Researcher: An exposed phenylalanine sits on a helix at the edge of this site, on mRNA-capping enzyme subunit beta from Nematocida. The binder is a nanobody, numbered sequentially along its chain.

Target: MELEKTSEKNPHLIQILRKGLPDKLSSNMEIEIRFGTLMDKATQKRLSIKMLHPCIMERSDTLWFEASVTENDFTQMKKYFSTMFKDSEEKLIIDTLLKGIRRSEVREINGESVRVDPVIIKKKKLFFLDIFCPFSKYDMRISVCEEIVQKDTFGMQQVQGNIREKKRTTYTHPLFVVDVTEVNSGKESADIKYFTPSYEIEIEANNKTYEKDVFINIVNNSIDAIRQALKHR

Starting nanobody: DVQLQASGGGSVQAGGSLRLSCVASQNLTNRFILGWYRQVPGSQRERVALIKRASPVYAGSVEGRFTISRDNAKNSIYLQMNNLKPEDSAVYYCRAEYFKSYWGQGTQVTVSS

A model of the two together, with the target as the first chain:
Amino acid sequence: MELEKTSEKNPHLIQILRKGLPDKLSSNMEIEIRFGTLMDKATQKRLSIKMLHPCIMERSDTLWFEASVTENDFTQMKKYFSTMFKDSEEKLIIDTLLKGIRRSEVREINGESVRVDPVIIKKKKLFFLDIFCPFSKYDMRISVCEEIVQKDTFGMQQVQGNIREKKRTTYTHPLFVVDVTEVNSGKESADIKYFTPSYEIEIEANNKTYEKDVFINIVNNSIDAIRQALKHR
Amino acid sequence: DVQLQASGGGSVQAGGSLRLSCVASQNLTNRFILGWYRQVPGSQRERVALIKRASPVYAGSVEGRFTISRDNAKNSIYLQMNNLKPEDSAVYYCRAEYFKSYWGQGTQVTVSS
Repeated sequence: MELEKTSEKNPHLIQILRKGLPDKLSSNMEIEIRFGTLMDKATQKRLSIKMLHPCIMERSDTLWFEASVTENDFTQMKKYFSTMFKDSEEKLIIDTLLKGIRRSEVREINGESVRVDPVIIKKKKLFFLDIFCPFSKYDMRISVCEEIVQKDTFGMQQVQGNIREKKRTTYTHPLFVVDVTEVNSGKESADIKYFTPSYEIEIEANNKTYEKDVFINIVNNSIDAIRQALKHR
Repeated sequence: DVQLQASGGGSVQAGGSLRLSCVASQNLTNRFILGWYRQVPGSQRERVALIKRASPVYAGSVEGRFTISRDNAKNSIYLQMNNLKPEDSAVYYCRAEYFKSYWGQGTQVTVSS
């Protein structure tokens, strides 16, 4: 995938991102772009303001970010990414969440998968930036998090809590990966019968090759990618 | 497919040290969960150490004595084993896990009292 040069697009956004993003990522950090909508608590709808260009939103108690896309858009965005990458990988991830701790298991989708030993992870949120994207159906959240594997991985055989079943397709580029995930959420039981489906599109930078200006270029191209993937048919 | 080749096993007296190495045929990105397991004949394979990114964790029986590390430039996983005990004798297997599990062929560690 060839990245378009960024110096001529969204100059104000680029300036703010250059100041707000980290210069370096530590080994435990991940930085990702999550597609979704900036929601207005008063209207319960996507923020409705007239802007001429994408802008970073100040943190506000009147807004929240809904990190999901519609099922139809998910399908179209998945098709778009599948045309841009030669290969993809799919996996089933079972997350059990309890009190800010995640027990994570990975299985192969094809039914012949060997159950992978669970790992218990705490995800610490360090920083986020919300970008309102006029002329686009979706907004973006840039998140920087730290993941820490917990010692309970070796002690605890079972963690009971809310279950998130994730069917994830991953498209890999040297500088980033695109995760396209269908999530079914339910209560922990012998059978996952109660689910709330959601559809998540995320771009995670390669931590080892992270450079701020490269990541800003990825962000800028992501705004255009949404428009390209979702052209009306 | 990722192929893993384990080495560094051998015989050592109690109190000694060994360093196991595991070389991968492909890039082990920070999205992999990397680990070392061990198996005594007739027993199930048990987890000894895991690392995701730079976050290591250990089984209680080896904590403080073993250190797992990774060198992404060399596509390698290491297990530094200090103050070895006879009960540490086993075949040690490295594991790399992302969309599925990949296992090394094993390397024998024998600790004599």

Modeller: All structures and outcomes here are computed, and none is confirmed by experiment.

Researcher: The first round is V57A in CDR2, where the binder's valine rests against the target's Val149 and that phenylalanine, Phe154. How does it stack up against the start?

Modeller: Far ahead in predicted binding, so it becomes the running best. Alanine keeps both contacts, and framework Arg45 and Arg47 gain hydrogen bonds to the target's backbone, though Arg47 also loses one. The smaller side chain may let the nanobody settle closer.

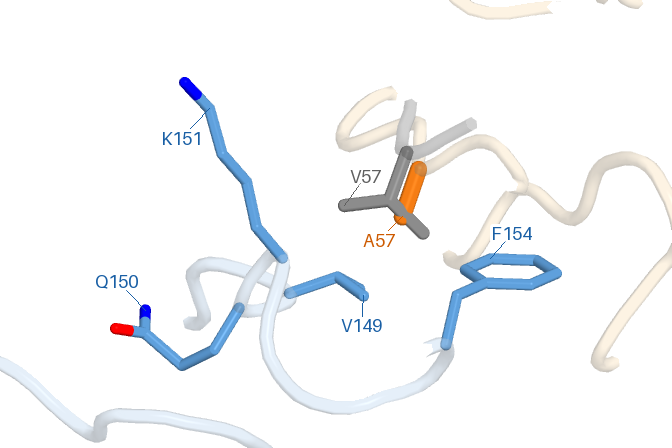
V57A beside Val149 and Phe154, with the old side chain gray, the new one orange and target residues blue. Throughout, dashed lines are the polar contacts of just the one model drawn; the discussion ignores those that don't recur across predictions.

Researcher: Next come R31Y, L50F, A54T and Y98T. On the target, CDR1's Arg31 pairs with Asp179 and Glu204, Leu50 touches Val119, Val149 and Phe154, Ala54 meets Ser27 and Asn28, and CDR3's Tyr98 bonds to Lys91 through backbone. Harmful or helpful?

Modeller: Very harmful, by prediction, and no reliable pose emerges. Losing the salt bridges is a plausible cause, but no mutation is isolated.

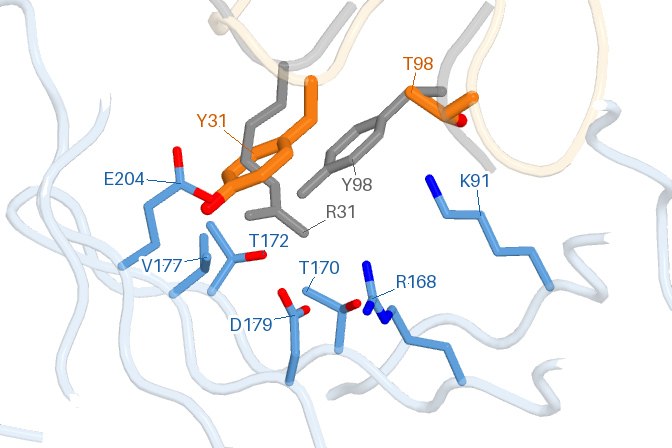
R31Y and Y98T laid onto the earlier pose, near Lys91, Asp179 and Glu204.

Researcher: R31Q, A54D and Y98F revisit those contacts, alongside F99D, whose phenylalanine leans on the target's Glu89 and Thr170. Tighter or looser?

Modeller: Much looser in the model, with no dependable placement. Removing a positive charge and adding negative ones may suit these acidic patches poorly.

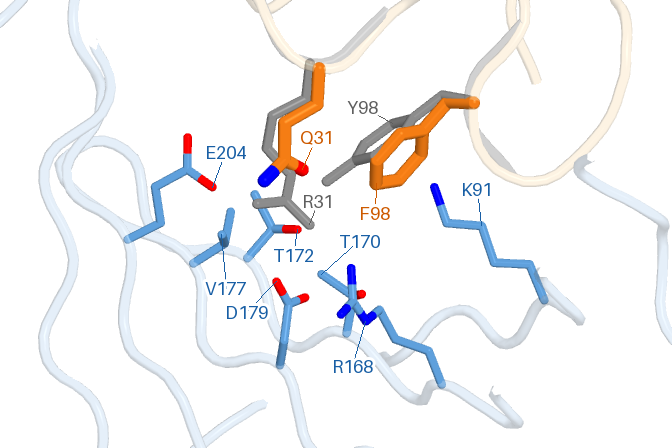
R31Q and Y98F laid onto the earlier pose, near Lys91, Asp179 and Glu204.

Researcher: Are S55H, A59V, R95K and Y98H likely to strengthen binding? Besides Tyr98's bond, they involve Ser55's hydrogen bonds to the target's Asn28 and Val149, Ala59's contact with Phe154, and Arg95's salt bridge to Asp117.

Modeller: No, they probably weaken it greatly. The pose is uncertain, though histidine may be too bulky for serine's place.

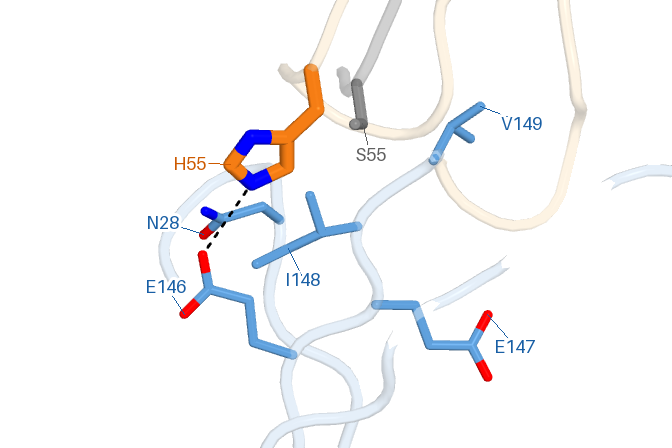
S55H near the target's Asn28 and Val149.

Researcher: How does Y98R alone compare, at the position that bonds to the target's Lys91?

Modeller: Far behind, computationally. Arginine keeps that backbone bond and adds a bond to the target's Thr172, but the framework contacts gained with V57A disappear. A positive charge beside Lys91 may shift the binder.

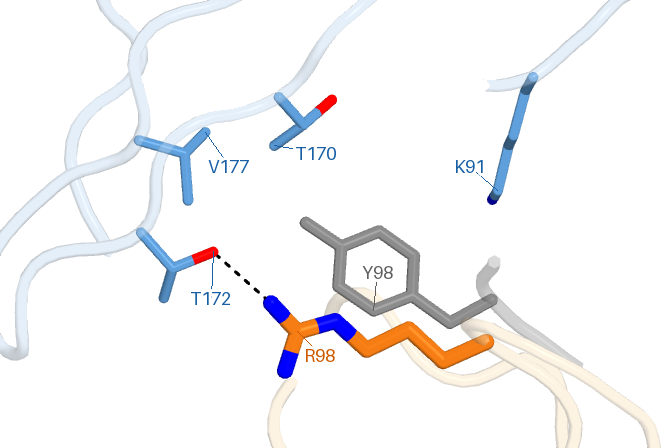
Y98R near the target's Lys91 and Thr172.

Researcher: What about E97Q with F99H in CDR3? Glu97 grazes the target's Val106, while Phe99 lies against Glu89 and Thr170.

Modeller: Helpful, the prediction says, and both join the running best. Gln97 hydrogen-bonds to the backbone of Val106, and His99 lies against Glu89 and Lys91. Neutral polar groups may suit this charged surface, though the credit cannot be divided.

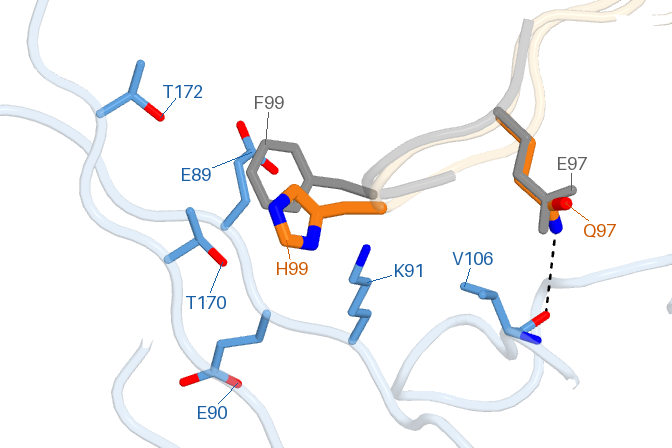
E97Q and F99H near the target's Glu89, Lys91 and Val106.

Researcher: Now R53V and S101K. CDR2's Arg53 forms salt bridges with the target's Glu30, Glu147 and Glu204, and CDR3's Ser101 brushes Glu108. Tighter or looser?

Modeller: Predicted to be far looser, without a credible pose. Valine cannot pair with those glutamates, which is the likelier explanation.

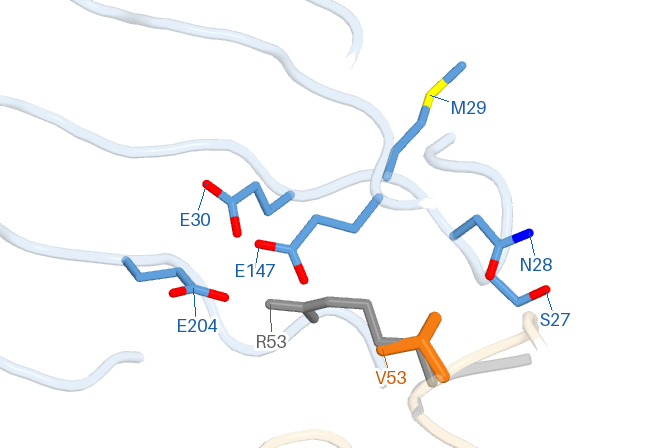
R53V laid onto the earlier pose, near Glu30, Glu147 and Glu204.

Researcher: Would A57K with S101E strengthen binding? The alanine touches the target's Val149 and Phe154, and the serine skims Glu108.

Modeller: No, a large loss is expected, and the placement is unresolved. Lysine may crowd the hydrophobic patch, or glutamate may repel Glu108.

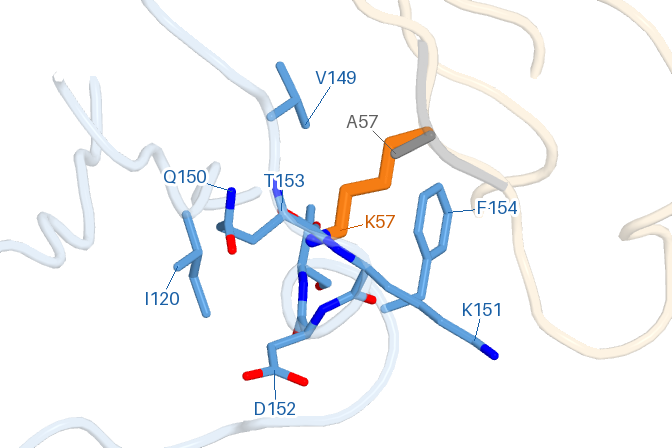
A57K laid onto the earlier pose, near Val149 and Phe154.

Researcher: How does R95E stack up? This CDR3 arginine pairs with the target's Asp117 and bonds to the backbone of Arg115.

Modeller: Far behind the running best in the model. Glutamate finds no lasting partner, and framework Tyr37 and Arg47 lose contacts with Asp117, although Gln97 gains a bond there. Charge reversal beside that aspartate may be responsible.

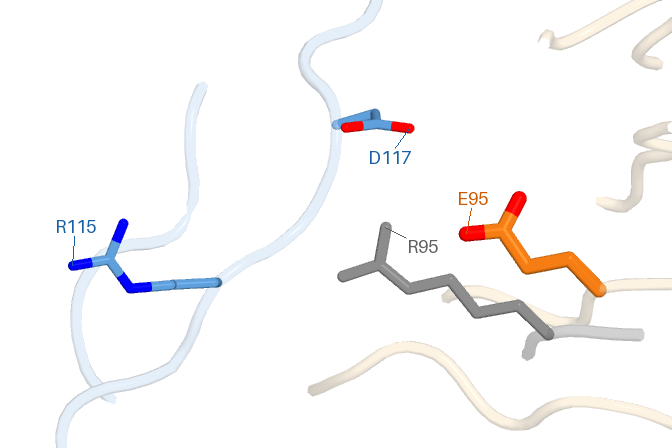
R95E near the target's Arg115 and Asp117.

Researcher: Is F32W harmful or helpful? This CDR1 phenylalanine has no persistent contact with the target.

Modeller: Neither, by prediction, so it is not kept. Tryptophan also stays clear of the target, which probably explains the indifference.

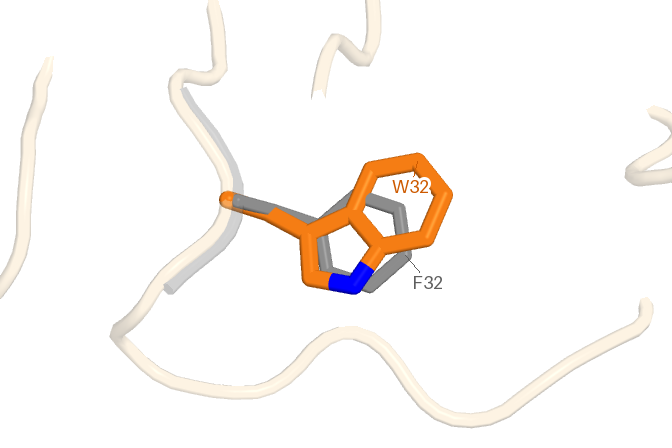
F32W, with no target residue close enough to draw.

Researcher: Take A54V, Y58F, A59G and S101L. On the target, Ala54 meets Ser27 and Asn28, Tyr58 grazes Phe154, Ala59 rests on it, and Ser101 brushes Glu108. Tighter or looser?

Modeller: Computed binding is much looser, with no trustworthy pose. Valine might crowd Asn28's loop and glycine gives up a methyl beside Phe154, but the cause is unclear.

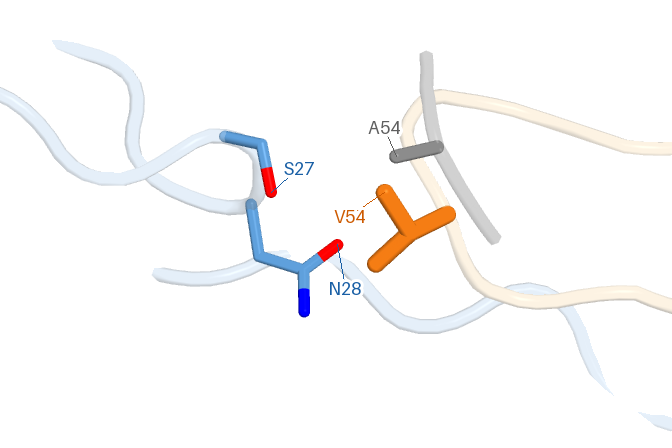
A54V near the target's Ser27 and Asn28.

Researcher: Are R31L, R95D, Q97V and H99R likely to help? The old residues engage the target's Asp179 and Glu204, Asp117, Val106, and Glu89 and Lys91, respectively.

Modeller: No, they probably weaken binding sharply. No convincing complex forms, perhaps because several polar contacts are removed together.

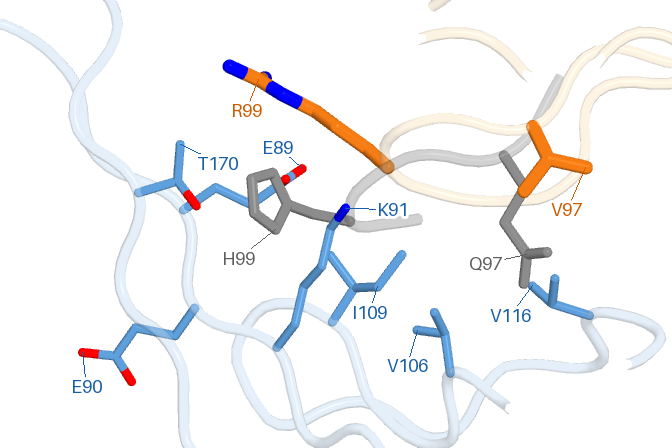
H99R and Q97V near the target's Glu89, Lys91 and Val106.

Researcher: And R31S alone? The arginine lies on the target's Val177 and pairs with Asp179 and Glu204, despite nearby Arg168.

Modeller: Far behind in predicted binding, again without a settled pose. This isolates Arg31, and suggests its reach and charge matter, since every replacement tried is uncharged.

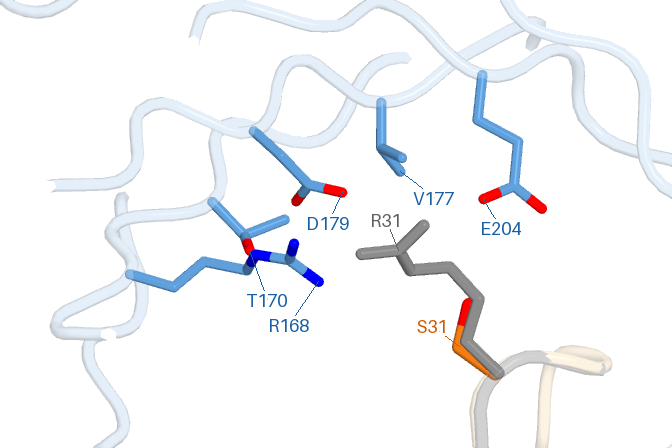
R31S laid onto the earlier pose, near Val177, Asp179 and Glu204.

Researcher: Consider T29N, P56A, R95E and H99N. Thr29 has no regular target partner, Pro56 grazes the target's Val149, Arg95 holds Arg115 and Asp117, and His99 touches Glu89 and Lys91. Harmful or helpful?

Modeller: Helpful, in the prediction, and all four enter the running best. Asn99 touches Lys91, while the other new residues make no lasting contact. The binder's Gln97 gains Val116 and the backbone of Asp117, and Leu50 gains Thr153. The contacts don't explain why R95E is tolerated here after doing so poorly alone.

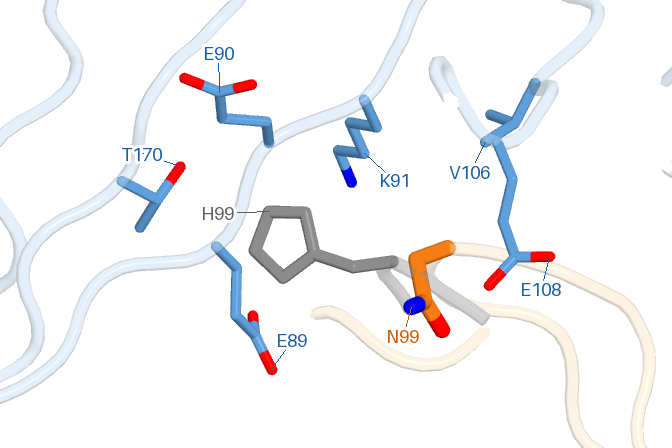
H99N near the target's Glu89 and Lys91.

Researcher: Next are R31V, K52F, K100W and S101W. Beyond Arg31's salt bridges, Lys52 pairs with the target's Glu147, Lys100 touches Glu108, and Ser101 now skims Arg115 and Val116. Tighter or looser?

Modeller: Far looser, as modelled, with the pose in doubt. Hydrophobic groups replace positive charges facing acids, and losing Arg31 might be enough by itself.

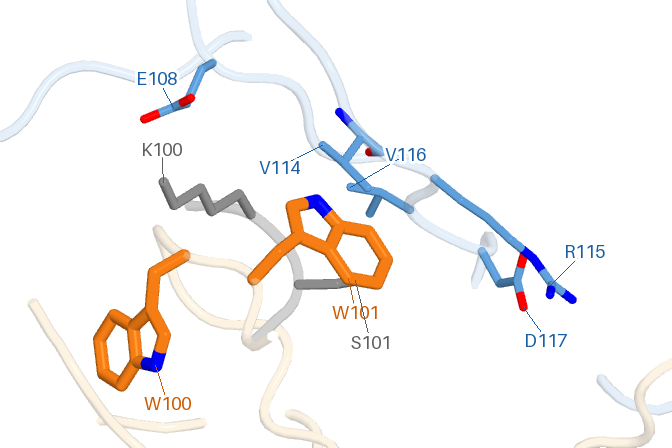
K100W and S101W laid onto the earlier pose, near Glu108, Arg115 and Val116.

Researcher: Would Y98L with N99S strengthen binding? Tyr98 now packs against and hydrogen-bonds to the target's Glu89, and Asn99 touches Lys91.

Modeller: No, the expected loss is large. Ser99 reaches the target's Glu89 and Ile109, but Leu98 holds nothing steadily and Lys100 leaves Glu108. The loop may depend on tyrosine for its position.

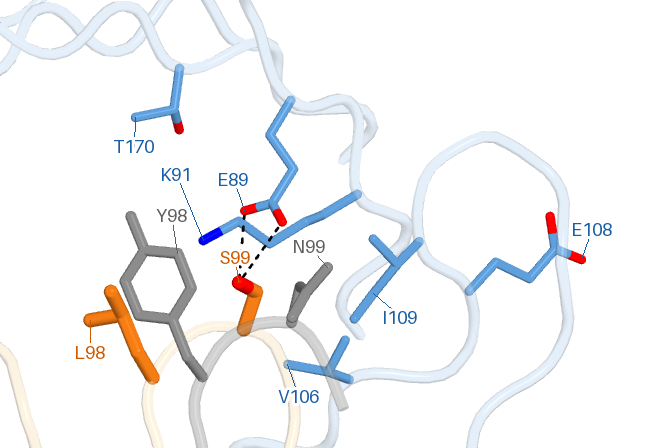
Y98L and N99S near the target's Glu89, Lys91 and Ile109.

Researcher: How does A59V alone stack up, where the CDR2 alanine rests on the target's Phe154?

Modeller: Roughly level in predicted binding, so alanine stays. Valine keeps the same contact, suggesting room for a little extra bulk without benefit.

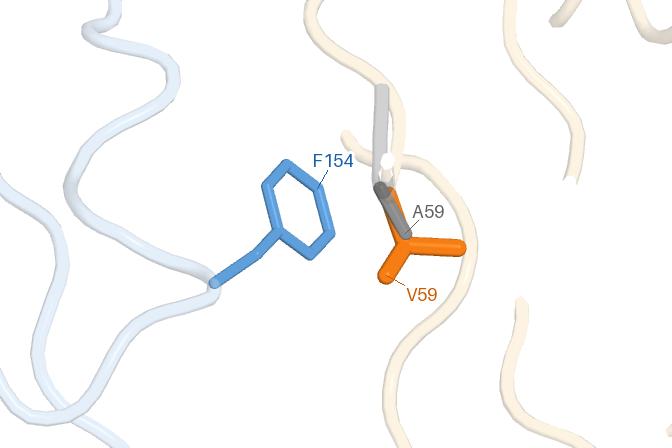
A59V beside the target's Phe154.

Researcher: Which design is best overall?

Modeller: The one carrying T29N, P56A, V57A, R95E, E97Q and F99N. It has a confidently modelled interface and is predicted to bind far better than the start.

Final nanobody: DVQLQASGGGSVQAGGSLRLSCVASQNLNNRFILGWYRQVPGSQRERVALIKRASAAYAGSVEGRFTISRDNAKNSIYLQMNNLKPEDSAVYYCEAQYNKSYWGQGTQVTVSS

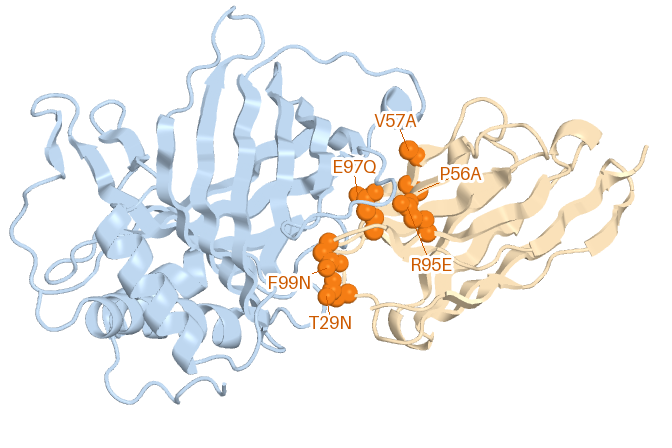
The final complex, target pale blue and binder pale orange, with side chains differing from the start as orange spheres.

Researcher: What does this target want from a binder?

Modeller: The predictions favor positive side chains facing its acids: Arg31 at Asp179 and Glu204 and, on less direct evidence, Arg53 at Glu30 and Glu204 and Lys52 at Glu147. Around the target's Val149 and Phe154 they favor compact hydrophobic residues, especially Ala57, supported by Leu50 and alanine or valine at 59. The best design also keeps small Ala54 and Ser55 against the target's Asn28, and framework Tyr37 and Arg47 at Asp117. In CDR3 they favor Tyr98 by the target's Glu89, flanked by neutral polar residues at 97 and 99. They argue against replacing Arg31, putting arginine at 98, or reversing the charge at 95 on its own.